Researcher: The target is a winged helix-turn-helix domain-containing protein from Lawsonella: MGELLARVRAALRRAGLEQPAETVVETEDGRVQFDVARQVVTCEGERVHLTPHELAMVMFLVRHRGRLVTKKELLRAVWGENYTKENNHLRVYIKQIREKLEVEPSQPQYFVTELGAGYRFVL

The starting nanobody, numbered sequentially along its chain, is: EVQLVESGGGLVQPGGSLRLSCAASGGSISTYTIGWFRQAPGKEREFVAAIRVKSGITAYADSVKGRFTISADNSKNTAYLQMNSLKPEDTAVYYCAKRRRGDGRDWGQGTLVTVSS

The predicted pose of the binder on its target:
């Protein structure tokens, strides 16, 4: 659990993408804050509980904001080299993330599906 | 348990306006997201607009952006859908619904809107 988060942080640090004091990403509408350093997600002033896999997935997508993240990239980022080929796991996690963070989960604004390819986080 | 009752539907000419109300009883709407959905004959129910009551943050379907406005009045425990520049394709039964983060959706009974020339 902590090992996964440490791995993500190390990868971000090596890429020069992590800034400890200013690693809070906020949606354009101001509704959701993703604090990468503390691994905390806040929505409308309240901390949102995400399971460890949901949190890892969210933080990876947020770090690559605006970019298509393929299903394979996402699986590897969250489960490492031992991931399964089971794509249904991703759909379930994305659905749960949307139910927790989107204003309307059936019309996602932040965690968008790119059909046949993967997912994109949009501010 | 919070219960929802829609009102304000009716017959209107193209280009006209209607205001739908979603009145709640049995508890406050302040912790909910209130949404409007619609179902035209022979079609699936589709999302129209939603408001996160506590924050006032909204979401709209592309087909209604710029024409419809969702709002909430906590003092009246009611959400509203202001529908302007109505088109025949807006004809549908309109349902309001409530949900909390991570929960399923609970529906009202619907109000009919007919836009006819």
């Amino acid at each position: 659990m902590g090992e996964l988060l440490a791995r993500v942080r190390a990868a971000l640090r090596r890429a020069g993408l992590e800034q400890p004091a200013e690693t809070v990403v906020e949606t354009e509408d101001g509704r959701v804050q993703f604090d990468v350093a503390r691994q905390v997600v806040t929505c409308e002033g309240e901390r949102v509980h995400l399971t460890p896999h949901e949190l890892a997935m969210v933080m990876f997508l947020v770090r690559h904001r605006g970019r298509l993240v393929t299903k394979k990239e996402l699986l590897r980022a969250v489960w490492g080299e031992n991931y399964t080929k089971e794509n249904n796991h991703l759909r379930v996690y994305i659905k749960q993330i949307r139910e927790k963070l989107e204003v309307e989960p059936s019309q996602p604004q932040y965690f968008v599906t790119e059909l046949g390819a993967g997912y994109r986080f949009v501010l | 348990e919070v219960q929802l009752v829609e009102s304000g539907g009716g017959l209107v000419q193209p280009g006209g306006s209607l205001r739908l109300s979603c009145a709640a009883s049995g508890g406050s709407i302040s912790t909910y997201t209130i949404g409007w959905f619609r179902q035209a004959p022979g079609k699936e129910r589709e999302f129209v607009a939603a408001i996160r009551v506590k924050s006032g943050i909204t979401a709209y379907a592309d087909s209604v952006k710029g024409r419809f406005t969702i709002s909430a009045d906590n003092s009246k425990n009611t959400a509203y859908l202001q529908m302007n520049s109505l088109k025949p394709e807006d004809t549908a039964v309109y349902y309001c619904a409530k949900r909390r983060r991570g929960d399923g959706r609970d529906w009202g009974q619907g109000t009919l809107v007919t836009v006819s020339s």

Modeller: All structures and binding effects here are predictions from computer models, not measurements.

Researcher: What does T33N/R101S do? The binder's T33, in CDR1, grazes target V103, while R101, in CDR3, lies against target C43, V48 and K100 and hydrogen-bonds to the K100 backbone.

Modeller: Predicted affinity is lower, and the model cannot place the binder reliably. Serine may lack arginine's reach, but either substitution could be responsible.

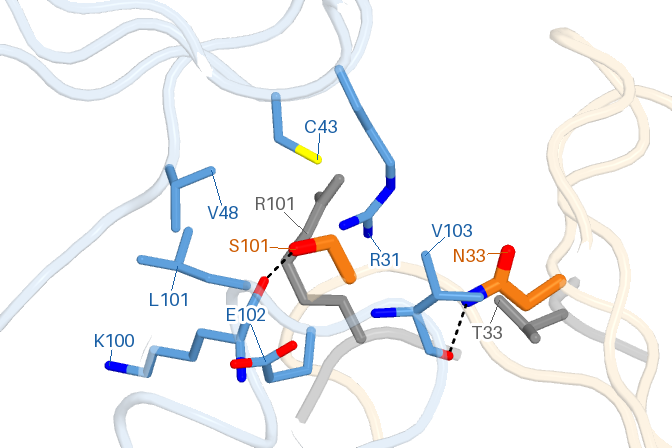
T33N/R101S near target V103, C43 and K100, with old side chains gray, new ones orange and target residues blue. Dashes in these pictures mark polar contacts in a single prediction; the discussion ignores those that don't recur across predictions.

Researcher: And R52W/R105I? R52 in CDR2 forms a salt bridge with target E44, and R105 in CDR3 with target E104.

Modeller: The pair is expected to hurt, and the pose becomes uncertain. Neither replacement is charged, so lost salt bridges are a plausible cause.

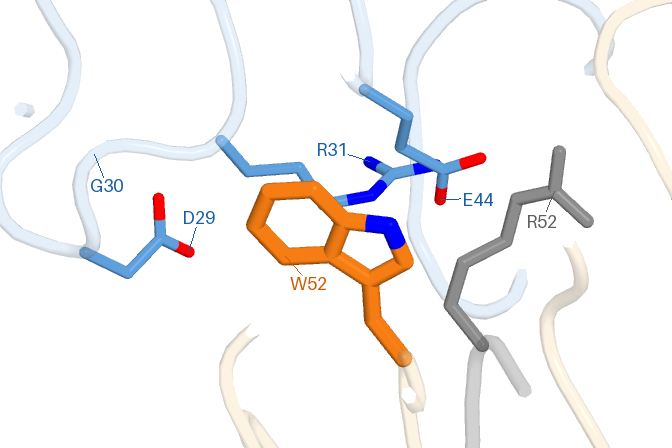
R52W near target R31 and E44.

Researcher: R99K/G102E changes CDR3. R99 hydrogen-bonds to the backbone of target E99 and V103 and rests on P105, while G102 shares a backbone hydrogen bond with target E99.

Modeller: This variant is less likely to bind, by the model, and has no dependable pose. Lysine offers fewer hydrogen-bond donors, and the new glutamate may repel target E99.

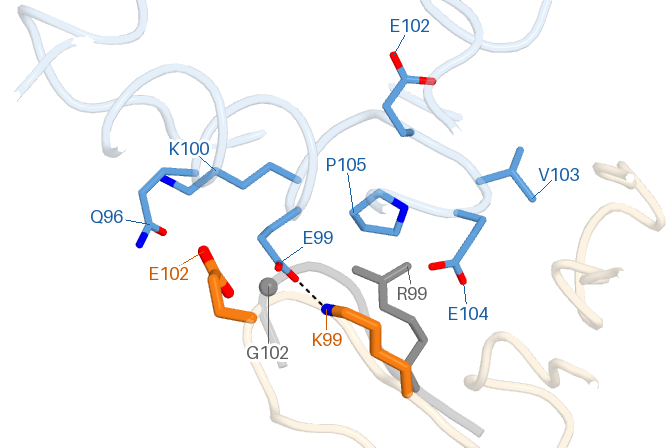
R99K/G102E near target E99, V103 and P105.

Researcher: What about S55F in CDR2? The serine touches target E44 and hydrogen-bonds to it.

Modeller: It is predicted to boost binding and becomes the template. F55 lies against E44 without that bond. Binder I57 now reaches target V103, and T58 gains a backbone hydrogen bond to target Q109. Binder K54 loses its salt bridge to target E46, and R101 its bond to the K100 backbone. A larger nonpolar surface may seat the loop better.

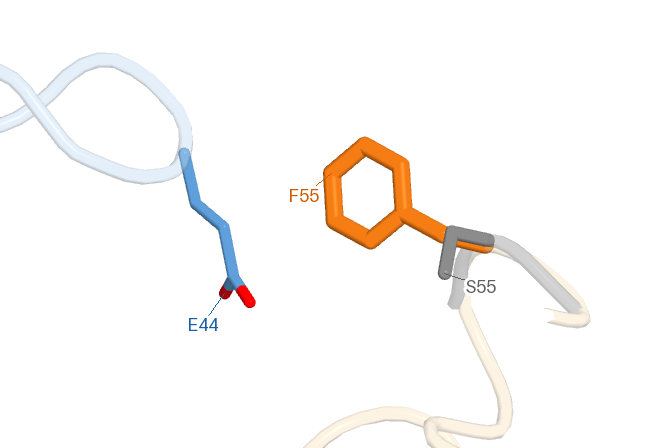
S55F beside target E44, with the old binder laid onto the new pose.

Researcher: How does F55K fare, replacing the ring against target E44?

Modeller: Predicted affinity is lower. Lysine touches E44 but forms no salt bridge. Binder I57 loses target D29 and V103, and the T58 bond goes, suggesting that the ring helps position its neighbours.

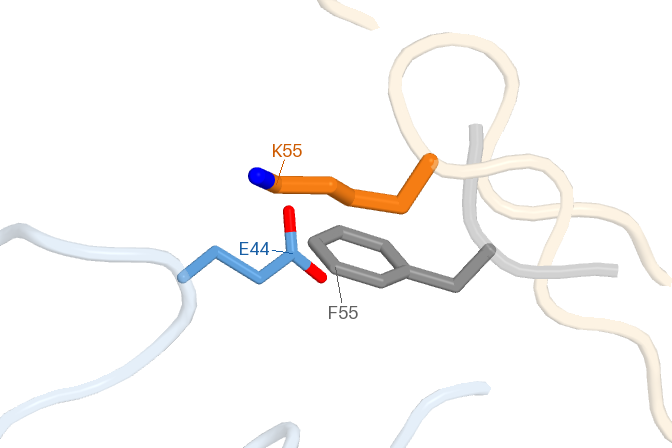
F55K beside target E44.

Researcher: And R52L/F55H? Both template residues contact target E44, R52 through a salt bridge, and R52 also touches target V103.

Modeller: Together they are expected to hurt. Both replacements still meet E44, but the salt bridge disappears, as do the binder's T58 bond and R99's bond to target V103. Losing the charge pair may contribute.

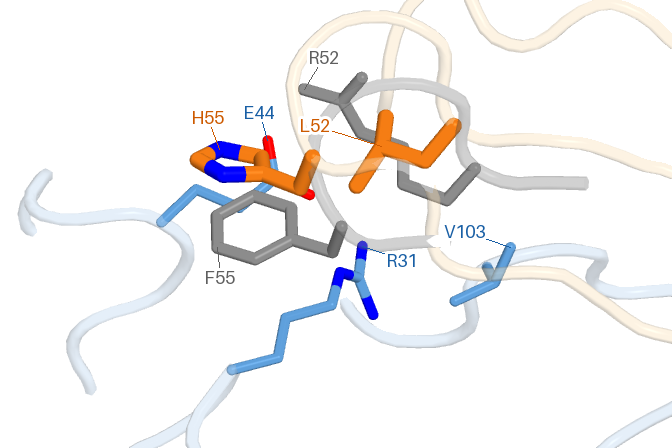
R52L/F55H near target R31, E44 and V103.

Researcher: What about R99K alone? In this template, R99 bonds to the backbone of target E102 and V103 and rests on P105.

Modeller: It is predicted to diminish binding sharply, leaving no trustworthy pose. Charge alone seems insufficient, perhaps because arginine's flat guanidinium group suits backbone carbonyls better than lysine's amine.

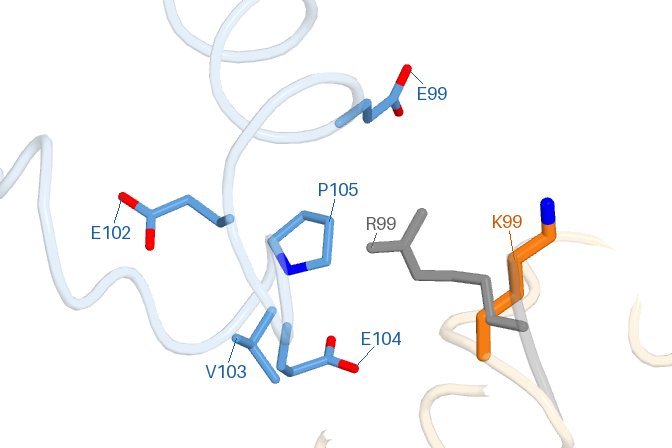
R99K near target E102, V103 and P105, laid onto the template's pose.

Researcher: R52Y changes the arginine that pairs with target E44 and touches V103. What happens?

Modeller: The variant is less likely to bind, by the model. Tyrosine keeps contact with E44, but the salt bridge and the binder's T58 bond are lost. Bulk apparently cannot substitute for charge here.

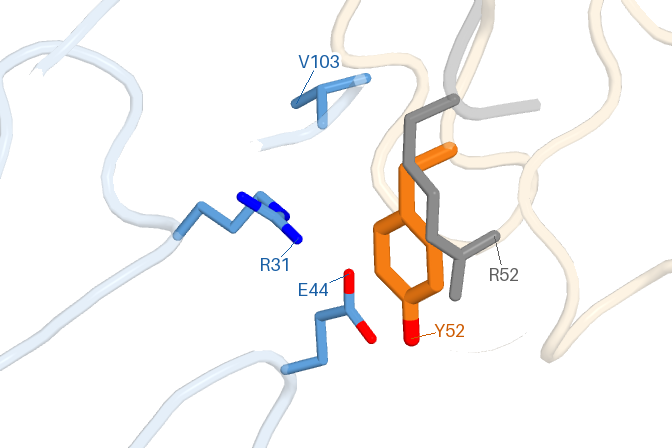
R52Y near target R31, E44 and V103.

Researcher: And I57N/R99N? I57, in CDR2, contacts target D29, R31 and V103, while R99 bonds to the target backbone beside P105.

Modeller: Predicted affinity is far lower, and the placement is unreliable. Asparagine may be too short at 99 and too polar at 57, though their effects cannot be separated.

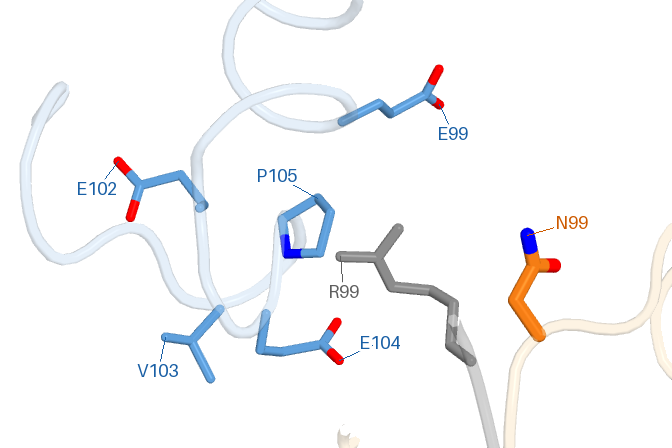
R99N near target E102, V103 and P105, laid onto the template's pose.

Researcher: What does S28T/F55S do? S28, in CDR1, has no lasting target contact, and F55 leans on target E44.

Modeller: It is expected to hurt. T28 makes no lasting contact either, and S55 still touches E44. The return to serine is the likelier cause, given the earlier comparison with phenylalanine.

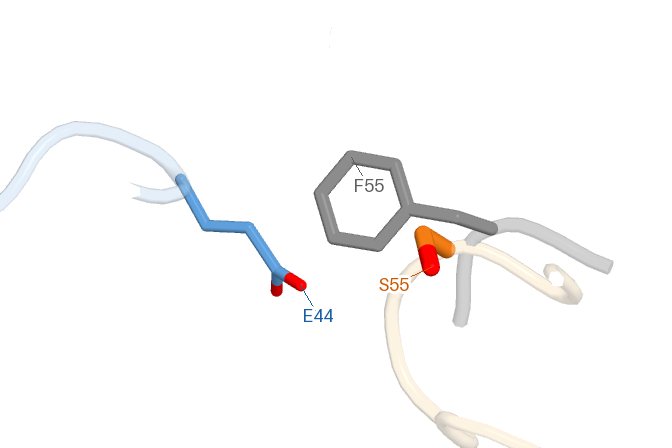
F55S beside target E44.

Researcher: And A50S/R99L? A50, in CDR2, brushes target E104, and R99 bonds to the backbone of target E102 and V103.

Modeller: The pair is predicted to diminish binding greatly, with no convincing pose. Leucine's side chain cannot hydrogen-bond, which may explain the drop, while the role of S50 is unknown.

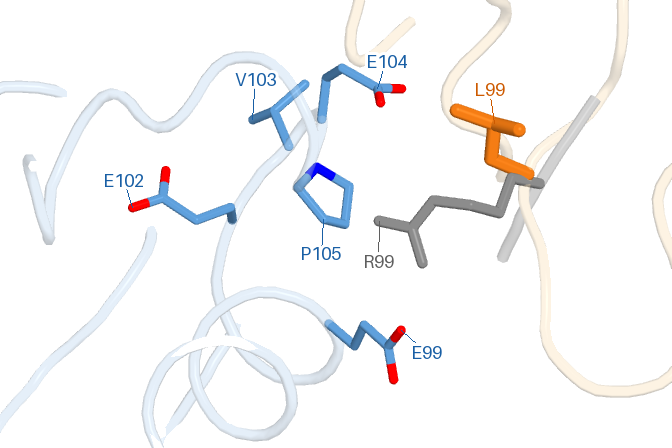
R99L near target E102, V103 and P105, laid onto the template's pose.

Researcher: How about A59V/R101I? A59, in CDR2, only skims target E104 and Q109. R101 contacts target C43 and K100, near the likewise positive R31.

Modeller: Predicted affinity is much higher, making this the template. V59 nestles against target V103, Q107 and Q109, though binder I57 loses V103. I101 retains contact with target K100. Valine may fill spare space and isoleucine may ease repulsion, but neither is isolated.

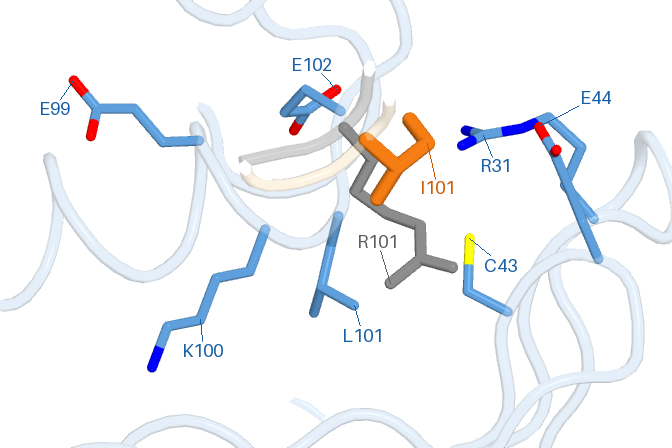
R101I near target R31, C43 and K100.

Researcher: And F55L/I101R? F55 rests on target E44, and I101 on target K100.

Modeller: This is expected to help and is carried forward. L55 contacts both target R31 and E44. R101, although near R31 again, touches target C43 and K100 and forms a salt bridge with E46. Either change could help. With arginine restored, valine looks the likelier source of the previous gain.

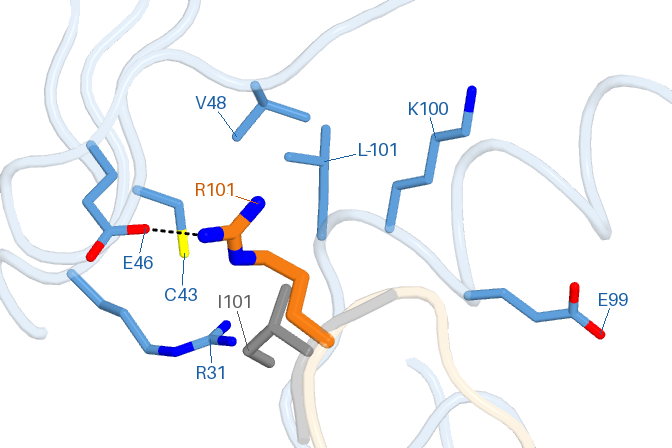
I101R near target C43, E46 and K100.

Researcher: What does L55D do to the residue lying against target R31 and E44?

Modeller: The variant is far less likely to bind, by the model. Aspartate loses that packing and puts a negative charge beside E44, probably causing repulsion. Binder R101 gains a salt bridge to E44 and a bond to the target K100 backbone, apparently without compensating.

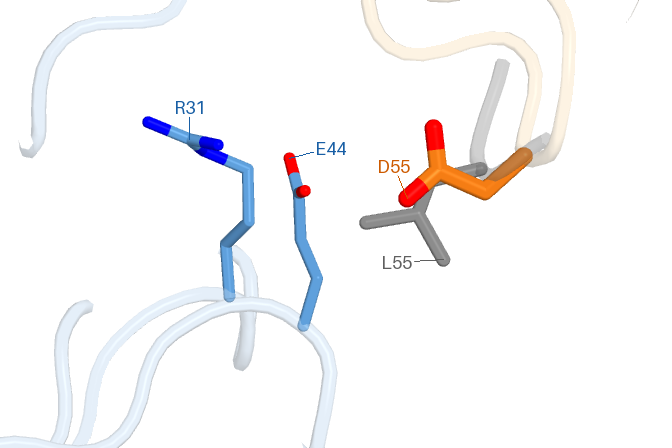
L55D near target R31 and E44.

Researcher: And R52K/G102N? R52 pairs with target E44 near R31, and G102 bonds backbone to backbone with target E99.

Modeller: It is predicted to diminish binding. K52 keeps the salt bridge, whereas N102 loses the backbone bond and only grazes target E99 and K100. Glycine may permit a necessary loop shape, though lysine could share the blame.

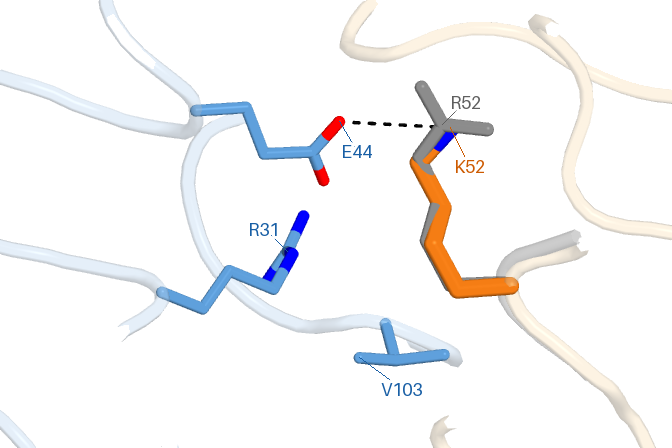
R52K near target R31, E44 and V103.

Researcher: What about R99M? Here R99 bonds to the backbone of target E99 and lies against P105.

Modeller: Predicted affinity is far lower, and the model finds no reliable arrangement. Methionine is long but has no side-chain hydrogen-bond donor, again suggesting that the guanidinium group matters.

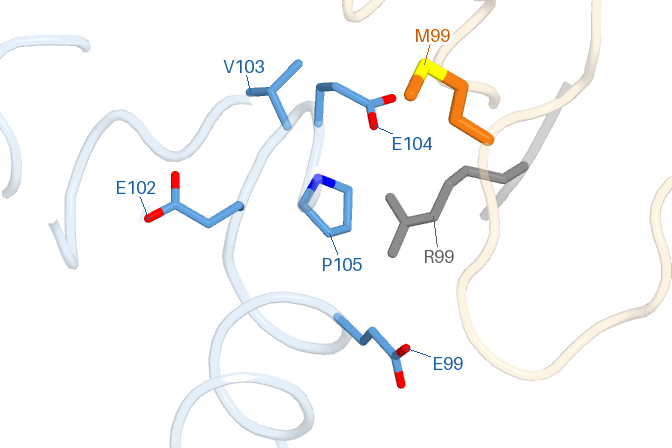
R99M near target E99 and P105, laid onto the template's pose.

Researcher: Which design comes out best overall?

Modeller: The template carrying S55L/A59V relative to the start, with much higher predicted affinity and a confidently modelled interface: EVQLVESGGGLVQPGGSLRLSCAASGGSISTYTIGWFRQAPGKEREFVAAIRVKLGITVYADSVKGRFTISADNSKNTAYLQMNSLKPEDTAVYYCAKRRRGDGRDWGQGTLVTVSS

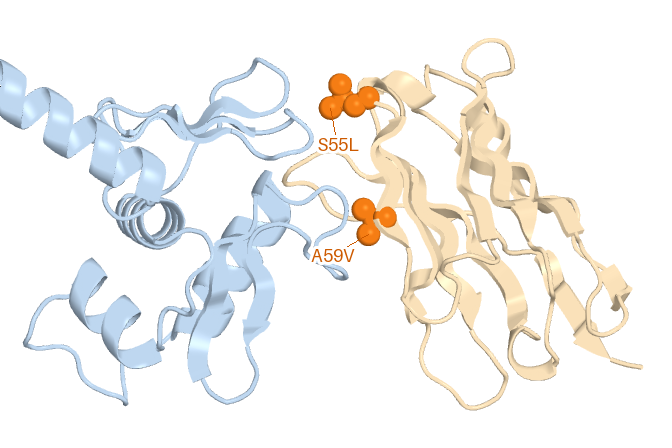
The whole final complex, target pale blue and binder pale orange, with side chains that differ from the start as orange spheres.

Researcher: What does this target want from a binder?

Modeller: The predictions favor arginine at binder position 99, bonding to the target backbone near P105, and at 52, pairing with target E44. They favor a sizeable nonpolar residue at 55, such as leucine against target R31 and E44, and probably valine at 59 against target V103, Q107 and Q109.

Binder I57 against target D29 and R31, G102 at the target E99 backbone, and R105 paired with target E104 look worth keeping, though each changes only alongside another substitution. Arginine at 101 reaches target E46, but isoleucine also appears in an improved variant. Framework F47 contacts target E104 and Q107 and is untested.

The predictions argue against replacing R99, even with lysine, removing the charge at 52, or placing a charged residue at 55, especially aspartate.